# Designing a binder for an arginine-rich surface

What does this site ask of a binder? The target is a DUF1768 domain-containing protein from Sphingomonadales, and the sequence shown may be one domain of it. The surface in question is crowded with positive charge: K90, K93, R97, R147, R149, R161 and R169 all sit there. Between them lie greasy or aromatic patches, such as W11, L94, V99 and F102. A binder must answer the charge without giving up close, water-excluding contact.

Target: MRSTDTHVFFWGGPFSNWNRSSFPGEAAVAELLPRLDRIGVAHPAEDSPLTRLLKAHRFNCGEQFMMAAKAWMFDDATRLRAILAETDPKKQKLLGRDVSPFFADVWDAACVDIVASGAIARFSANPSQRKQLLDTGERVLVEGSPRDRLWGVGLDWRDERIEDPLNWRGRNLLGKALAIARAELSSRYAPRRRFAR

The starting binder is a small helical protein of 82 residues. Its F6, on helix 1, lies against the target's W11, while D10, E64 and D66 form salt bridges with K93, R161, R169 and R149. Near the end of the chain, A81 pairs backbone to backbone with R97.

Starting binder: MSYSEFDLSDIDLMDQAEFDRFLAEMEEELGDNPELMRLGRELREAREAGDPEAMFDALLQLFESDEFYDFYRKFMRKHFAW

This is the structural model for those sequences.
């Protein structure tokens, strides 16, 4: 992890969706449903069997929640059950690739809110990781993954070019989801010190 | 060192049938680009040898190319819920 006055460049560690972290599905779903409703994305009813499965599960990383939410939102019960039973984030990701039906435009509209909802629940349940997230202050969070132009910026976190956003080749969606989670958790867990300057 | 935890691309995670299809479609779409075709051969050879460092190096060079990334994103969207 490398920081400037304005940015935090990370790869792996506590901000990774593959970081082993335990959190309750009920908390993640409570964050997710109003966010999907706000953007008009269809999903199973709160009291449906699929939603109850998602809420009852204790997730082991952000990836498991993201892939489970994908299966849940497209009504794929088979993949949902398989993802909930799988402990390896590589295999959770692979199961998510098999979700059917799948509508890319709907997923694209929801995916940042899904990851943010999982992150809010994850960092709420894990105080040490929450402190690390909140200690980043208001700096822009940047995933420096040279081979990920969607969730990262497509540059290595150690590459000098990453310090100028005009050089970024990726959308940094993980950084955006983490910023949403940080803002929400700052409101809940820290004093309102953002006004003291 | 857990190379697989944080360094794996979606291509590293393909089974053999998926990987063979990926290379075949890459050649079909990008076959006029000799540098990308060289890197595709290096990628195939690295996988056949079970050489994860060679895999990583070839993929890193491929991901520097916008032309490759545009093909890659299209391939993933066509064949997977991605």
């Amino acid at each position: 992890m490398r920081s400037t006055d304005t940015h935090v460049f990370f790869w792996g560690g506590p901000f990774s969706n593959w970081n082993r972290s335990s959190f309750p599905g009920e908390a993640a779903v409570a964050e997710l449903l109003p966010r999907l409703d706000r953007i008009g994305v269809a999903h199973p009813a709160e009291d449906s069997p699929l939603t109850r499965l998602l809420k009852a599960h204790r997730f082991n990383c952000g990836e498991q929640f993201m892939m489970a939410a994908k299966a849940w939102m497209f009504d794929d019960a088979t993949r949902l059950r398989a993802i909930l039973a799988e402990t390896d984030p590589k295999k959770q990701k692979l199961l998510g690739r098999d979700v059917s039906p799948f509508f890319a435009d709907v997923w694209d509209a929801a995916c940042v809110d899904i990851v943010a909802s999982g992150a809010i629940a994850r960092f709420s349940a894990n105080p040490s990781q929450r402190k690390q997230l909140l200690d980043t202050g208001e700096r822009v969070l940047v995933e420096g993954s040279p081979r990920d132009r969607l969730w990262g910026v497509g540059l290595d976190w150690r590459d000098e070019r990453i310090e100028d956003p005009l050089n970024w080749r990726g959308r940094n969606l993980l950084g955006k989801a983490l910023a949403i989670a940080r803002a929400e958790l700052s409101s809940r867990y820290a004093p309102r010190r953002r006004f003291a300057r | 060192m857990s190379y697989s935890e944080f360094d794996l691309s979606d291509i590293d995670l393909m089974d053999q049938a998926e990987f063979d299809r990926f290379l075949a479609e890459m050649e079909e779409e990008l076959g006029d680009n000799p540098e990308l075709m060289r890197l595709g051969r290096e990628l195939r050879e690295a996988r056949e040898a079970g050489d994860p460092e060679a895999m990583f190096d070839a993929l890193l060079q491929l991901f520097e190319s916008d032309e490759f990334y545009d093909f890659y994103r299209k391939f993933m969207r066509k064949h997977f819920a991605w």

Every structure and outcome here is computed, not measured; the binding effects are plausible, but remain predictions. All edits are to the binder, and each variant is compared with the best design so far.

## 1. E5L, L59R, D66I

Q: Should the variant with E5L (helix 1), L59R (helix 4) and D66I (helix 5) be considered a predicted downgrade from the best design so far?

A: Yes, a large downgrade, so the starting design stays. Before the edits, D66 forms a salt bridge with the target's R149, while E5 and L59 only graze W18 and R147. Afterwards the predicted placement is too uncertain to read contacts from. Losing an acid and adding an arginine probably suits this positive surface badly, but the three edits can't be separated.

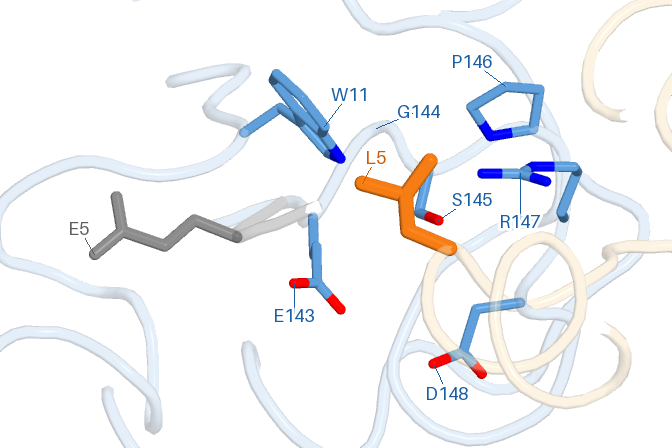
Close-up of E5L, with the old side chain gray, the new one orange and target residues including W11, S145 and R147 blue. The close-ups each come from a single predicted structure, whose polar contacts are dashed; some don't hold up in repeat predictions, and the text doesn't count them.

## 2. M76L

Q: Weaker or stronger, by prediction: the binder with M76L, on helix 5?

A: Stronger, and M76L is carried forward. M76 makes only a slight contact with the target's R97, and L76 makes no steady one. The gain appears elsewhere, where the binder's W82 now rests against L150. How the edit leads to that isn't clear from the contacts.

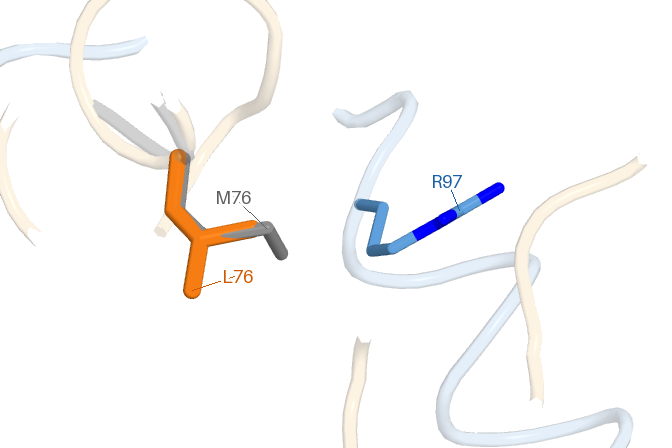
Close-up of M76L beside the target's R97.

## 3. F6L

Q: Is the F6L variant, changed on helix 1, predicted to bind the target more tightly than the best design so far?

A: No, far less tightly, and F6 stays. In the current best, F6 lies against the target's W18; L6 has no steady contact. The binder also shifts, and L13 loses K90, F56 loses R147 and E64 loses its salt bridge with R161. Leucine has no aromatic ring and is smaller, which probably makes it a poorer partner for tryptophan. Here a single edit carries the whole effect.

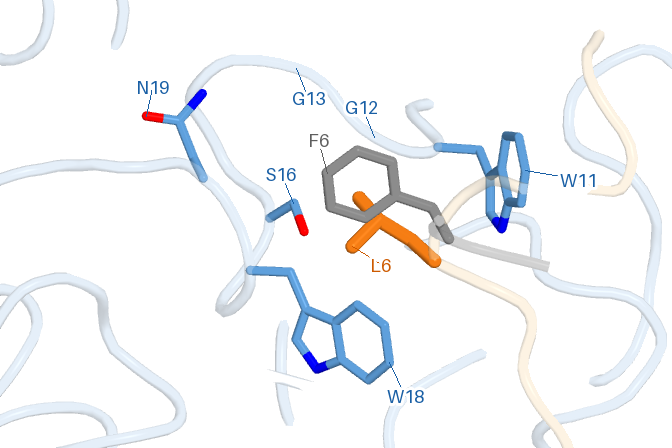
Close-up of F6L near the target's W11, G12 and W18.

## 4. M1Q, L8D, L60N

Q: Would the variant with M1Q (the leading loop), L8D (helix 1) and L60N (helix 4) count as a predicted upgrade?

A: Yes, an upgrade, and all three edits are carried forward. L8 sits against the target's K90; D8 instead hydrogen-bonds to S145 and forms a salt bridge with R147. L60 gives up P146 for a light touch on R147 as N60, and L59 now rests against R147, though W82 loses L150. Residue 1 has no steady contact either way. An acid facing arginine is a likely benefit, but the edits came together.

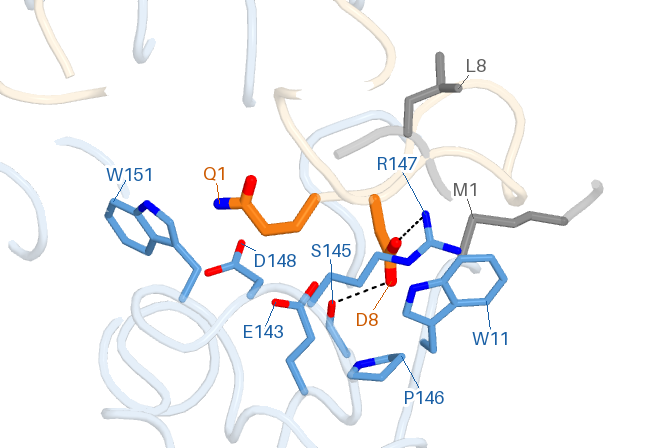
Close-up of L8D and M1Q near the target's W11, S145 and R147.

## 5. D8E, F63V, A81L

Q: Weaker or stronger, by prediction: the binder with D8E (helix 1), F63V (helix 4) and A81L (final loop)?

A: Much weaker, so the best design so far is kept. Before the edits, D8 engages S145 and R147, F63 covers R147, and A81 fits against R97, V99 and F102. Afterwards the placement is too uncertain to say what any of them does. Leucine may simply be too bulky where alanine fits closely, though nothing here isolates that edit.

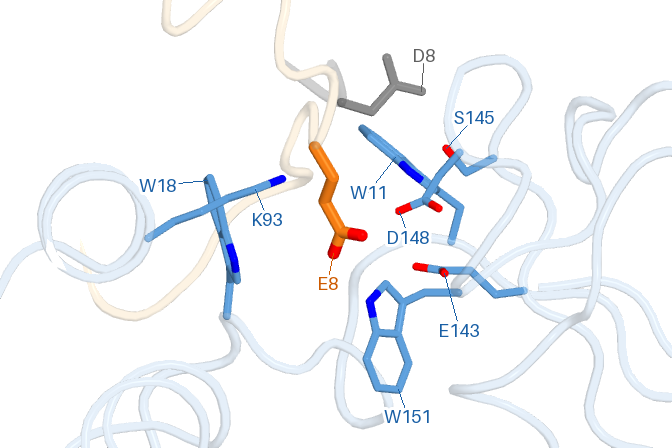
Close-up of D8E near the target's W11, K93, S145 and D148.

## 6. L13V, E18D, F80L

Q: Does the variant with L13V (a loop), E18D (helix 2) and F80L (final loop) bind more tightly in the prediction?

A: No, about as tightly, and the edits are not kept. V13 still covers the target's K90 but loses K93. D18 loses the salt bridge that E18 makes with R97, perhaps because its side chain is shorter. L80 still lies against R97. Elsewhere D7 gains a salt bridge with K93 but comes near the target's E63, a like charge, while D12 and L59 lose R147. Gains and losses seem to offset.

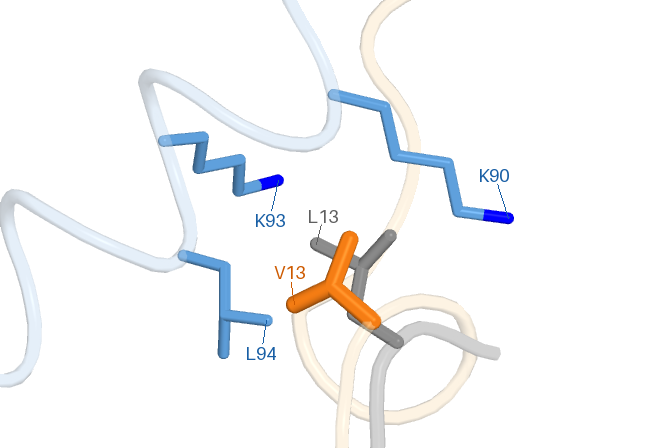
Close-up of L13V near the target's K90, K93 and L94.

## 7. D57E

Q: Should D57E, on helix 4, be considered a predicted upgrade or a downgrade?

A: Neither; it is essentially a lateral move, and D57 stays. Neither side chain has a steady target contact, and both carry the same negative charge, so little change is unsurprising. The one difference is that the binder's R77 now rests against A104.

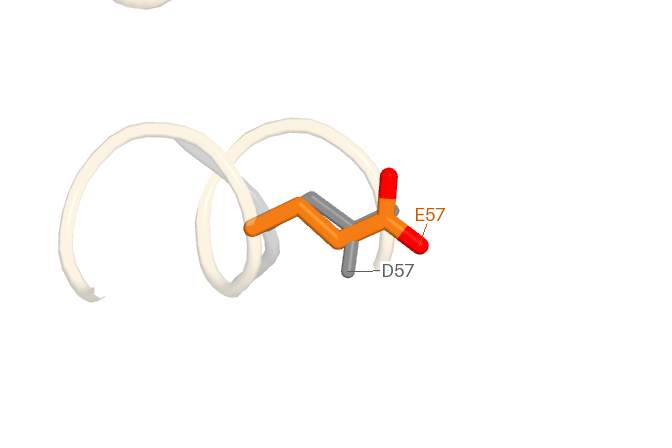
Close-up of D57E, with no target residue close enough to be drawn.

## 8. D10G, E18L, D66E

Q: Weaker or stronger, by prediction: the binder with D10G (a loop), E18L (helix 2) and D66E (helix 5)?

A: Much weaker, and the edits are dropped. D10 loses its salt bridge with the target's K93, leaving G10 a faint touch on R97, and E18 loses its own with R97. E66 still pairs with R149. The binder shifts, and D12 and L59 lose R147 while L13 loses K93. Removing two acids from a basic surface is a likely cause, though their shares are unknown.

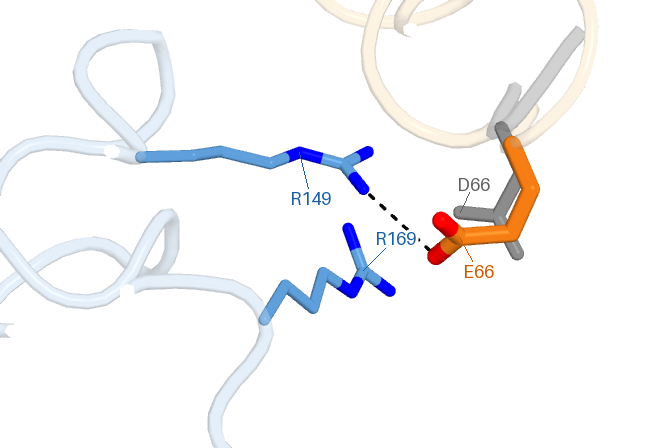
Close-up of D66E near the target's R149 and R169.

## 9. S2N, E18L, W82F

Q: Is the variant with S2N (the leading loop), E18L (helix 2) and W82F (final loop) predicted to bind more tightly?

A: No, far less tightly, so nothing changes in the best design so far. Residue 2 has no steady contact before or after. F82 gains a place against the target's R97, where W82 only grazes F102. L18, being uncharged, cannot replace E18's salt bridge with R97, a plausible part of the loss. D10 picks up R97 and D12 trades R147 for K90, but L13 loses both K90 and K93.

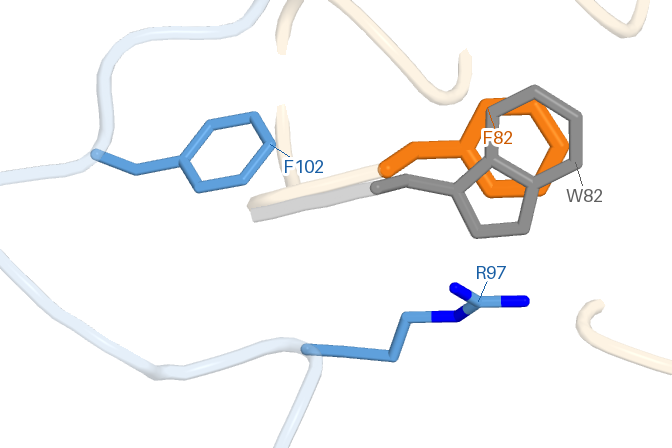
Close-up of W82F near the target's R97 and F102.

## 10. Q1M, Q61A, R73E

Q: Would Q1M (the leading loop), Q61A (helix 4) and R73E (helix 5) together make a predicted upgrade?

A: Yes, an upgrade, and all three are carried forward. None of these positions has a steady target contact before or after. The only new contact listed is from Y69, whose side chain now hydrogen-bonds to the backbone of the target's R149. That doesn't show which edit helps, or why.

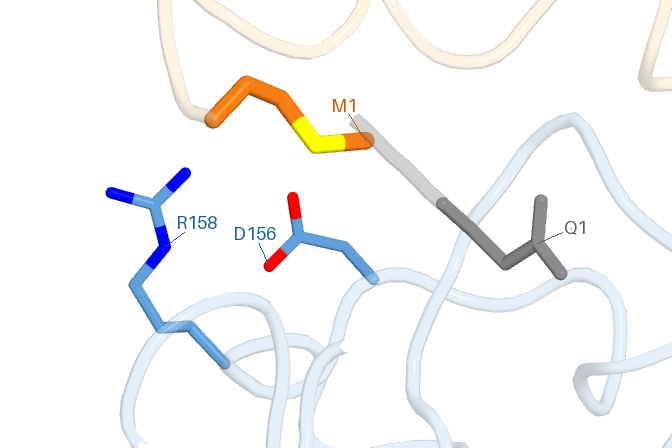
Close-up of Q1M near the target's D156 and R158.

## 11. F6L, F63N, E64R

Q: Weaker or stronger, by prediction: the binder with F6L (helix 1) plus F63N and E64R (helix 4)?

A: Weaker, and the edits are not kept. L6 now rests against the target's W11, and N63 keeps F63's contacts with R147 and R149. E64, however, bridges R161 and R169, while R64 only brushes R149. Arginine facing arginines should repel, a likely contributor. S9 and N60 also lose R147, although D7 gains W18.

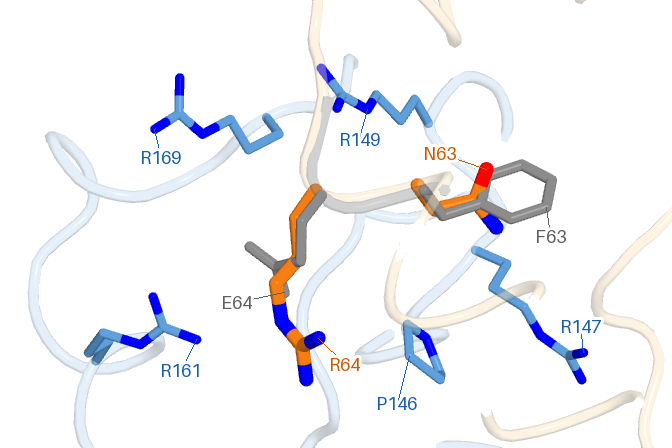
Close-up of F63N and E64R near the target's R147, R149, R161 and R169.

## 12. L13I, Y69N, F80E

Q: Does the variant with L13I (a loop), Y69N (helix 5) and F80E (final loop) bind more tightly in the prediction?

A: No, far less tightly, so the best design so far stands. I13 keeps K90 and K93 but swaps L94 for R97. N69 still reaches R149, though no longer its backbone. E80 lies against R97 and F102, and its backbone bonds to K70. Meanwhile A81 loses its backbone bonds to K70 and R97. Glutamate is charged where phenylalanine is greasy, which may disturb this end of the chain, but the edits are not separated.

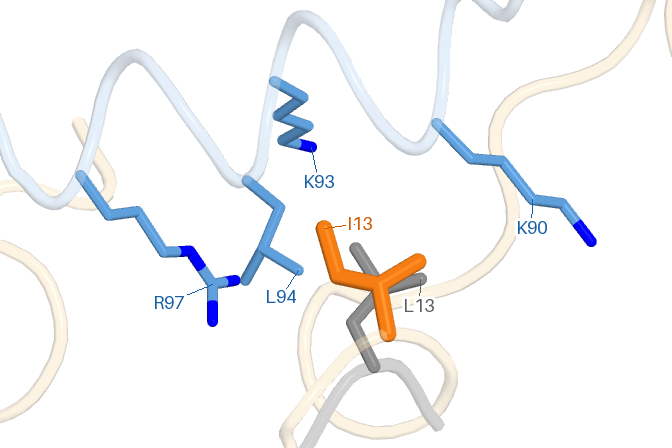
Close-up of L13I near the target's K90, K93, L94 and R97.

## 13. M1Y, D66E, A81D

Q: Should the variant with M1Y (the leading loop), D66E (helix 5) and A81D (final loop) be considered a predicted downgrade?

A: Yes, a large one, and it is set aside. Y1 gains only a faint touch on the target's R158, and E66 keeps the salt bridge with R149. D81 keeps its backbone bonds and adds a side-chain bond to the backbone of V99, but no longer covers V99. Y69 loses its bond to R149's backbone. A charge beside V99 and F102 may be costly; the contacts alone don't account for so large a drop.

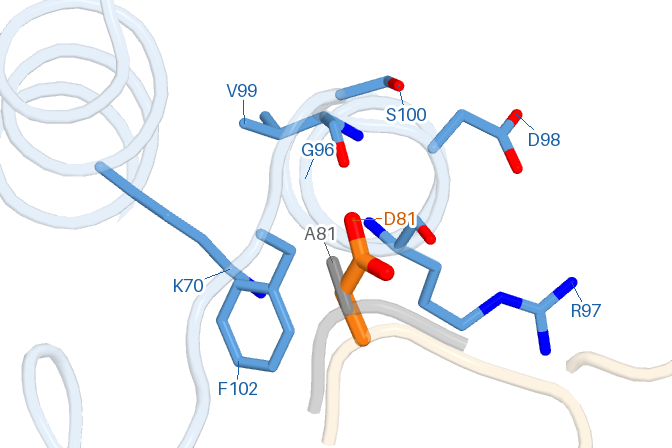
Close-up of A81D near the target's K70, R97, V99 and F102.

## 14. D8L, L59I, A81S

Q: Weaker or stronger, by prediction: the binder with D8L (helix 1), L59I (helix 4) and A81S (final loop)?

A: Neither, so the existing residues stay. D8 hydrogen-bonds to the target's W11 and S145; L8 gives those up and lies against W18. I59 covers R147 as L59 does. S81 keeps the backbone bonds and adds side-chain bonds to the backbones of R97 and V99, plausible for a small polar residue. The binder shifts, with D7 and F56 gaining contacts and Y69 losing its bond.

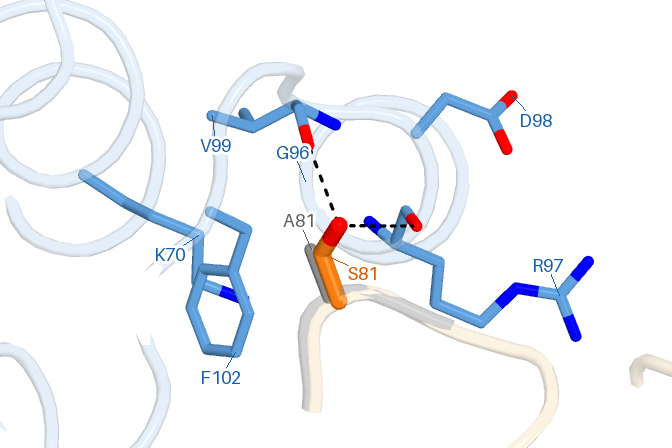
Close-up of A81S near the target's K70, R97, V99 and F102.

## 15. E18H, F63L, E64Y

Q: Is the variant with E18H (helix 2), F63L and E64Y (both helix 4) predicted to bind more tightly?

A: No, less tightly, and the edits are dropped. H18 loses the salt bridge with the target's R97, while L63 keeps F63's contacts. Y64 lies against R169 and hydrogen-bonds to R161, but a neutral tyrosine can't form E64's salt bridges, which may explain part of the loss. New salt bridges from D10 to R97 and D66 to R169 don't make up for it.

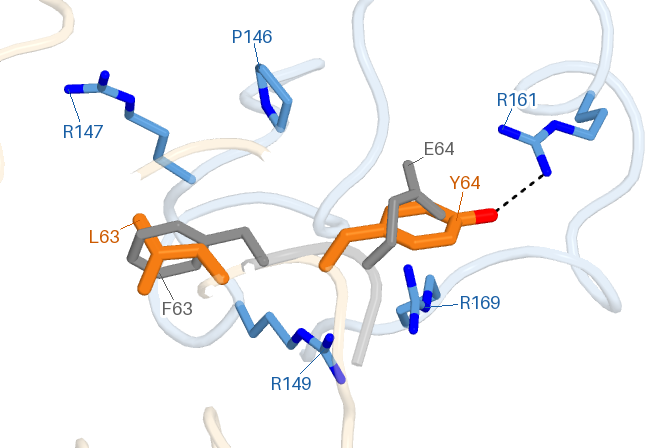
Close-up of E64Y and F63L near the target's R147, R149, R161 and R169.

## 16. L76M

Q: Should L76M, on helix 5, be considered a predicted upgrade or a downgrade?

A: Neither; it is essentially a lateral move, and L76 stays. M76 brushes the target's R97 and D10 gains a salt bridge with it, but Y69 loses its bond to R149's backbone. Leucine's earlier advantage here does not show up in this newer background.

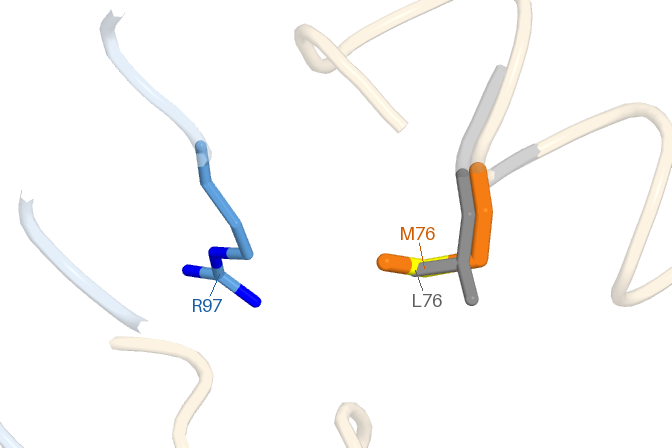
Close-up of L76M near the target's R97.

## The best design overall

Q: Which design finishes best?

A: The one from variant 10, predicted to be far better than the start. It carries L8D, L60N, Q61A, R73E and M76L, with M1 back to its original residue.

Final binder: MSYSEFDDSDIDLMDQAEFDRFLAEMEEELGDNPELMRLGRELREAREAGDPEAMFDALNALFESDEFYDFYEKFLRKHFAW

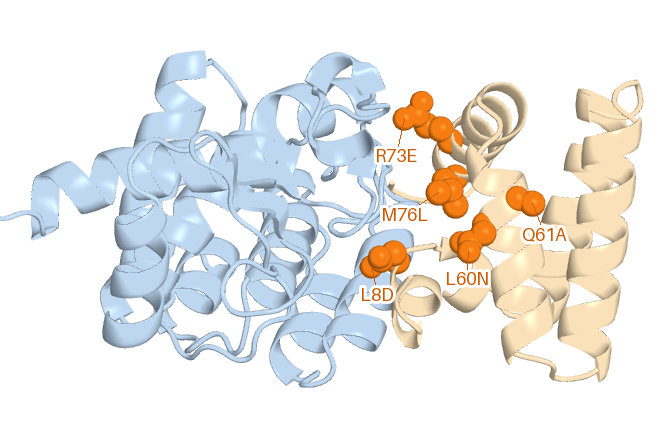
The whole final complex, with the target pale blue, the binder pale orange and the side chains that differ from the start shown as orange spheres.

## What this target wants from a binder

Q: Which positions carry the interface, and what does each need?

A: The predictions favor acids facing the target's lysines and arginines: D10 toward K93, E18 toward R97, E64 toward R161 and R169, and D66 toward R149. Variants replacing E64 with arginine or tyrosine do worse, as do those with leucine or histidine at 18, though always alongside other edits. Aspartate at 18 is tolerated in one mixture.

Position 6 favors phenylalanine, the clearest lesson because F6L was tried alone. Position 81 favors something small: alanine or serine, with leucine and aspartate appearing only in much weaker variants. Greasy side chains suit 13, 59 and 80, where valine, isoleucine and leucine respectively are tolerated in mixtures. Y69 is worth keeping for its contacts with R149, though its own share is untested. Position 8 is less settled, since aspartate arrives with a gain but leucine later costs nothing visible.

What should be avoided? Chiefly, adding positive charge against this basic surface, removing its acidic partners, and crowding or charging the snug spot at 81.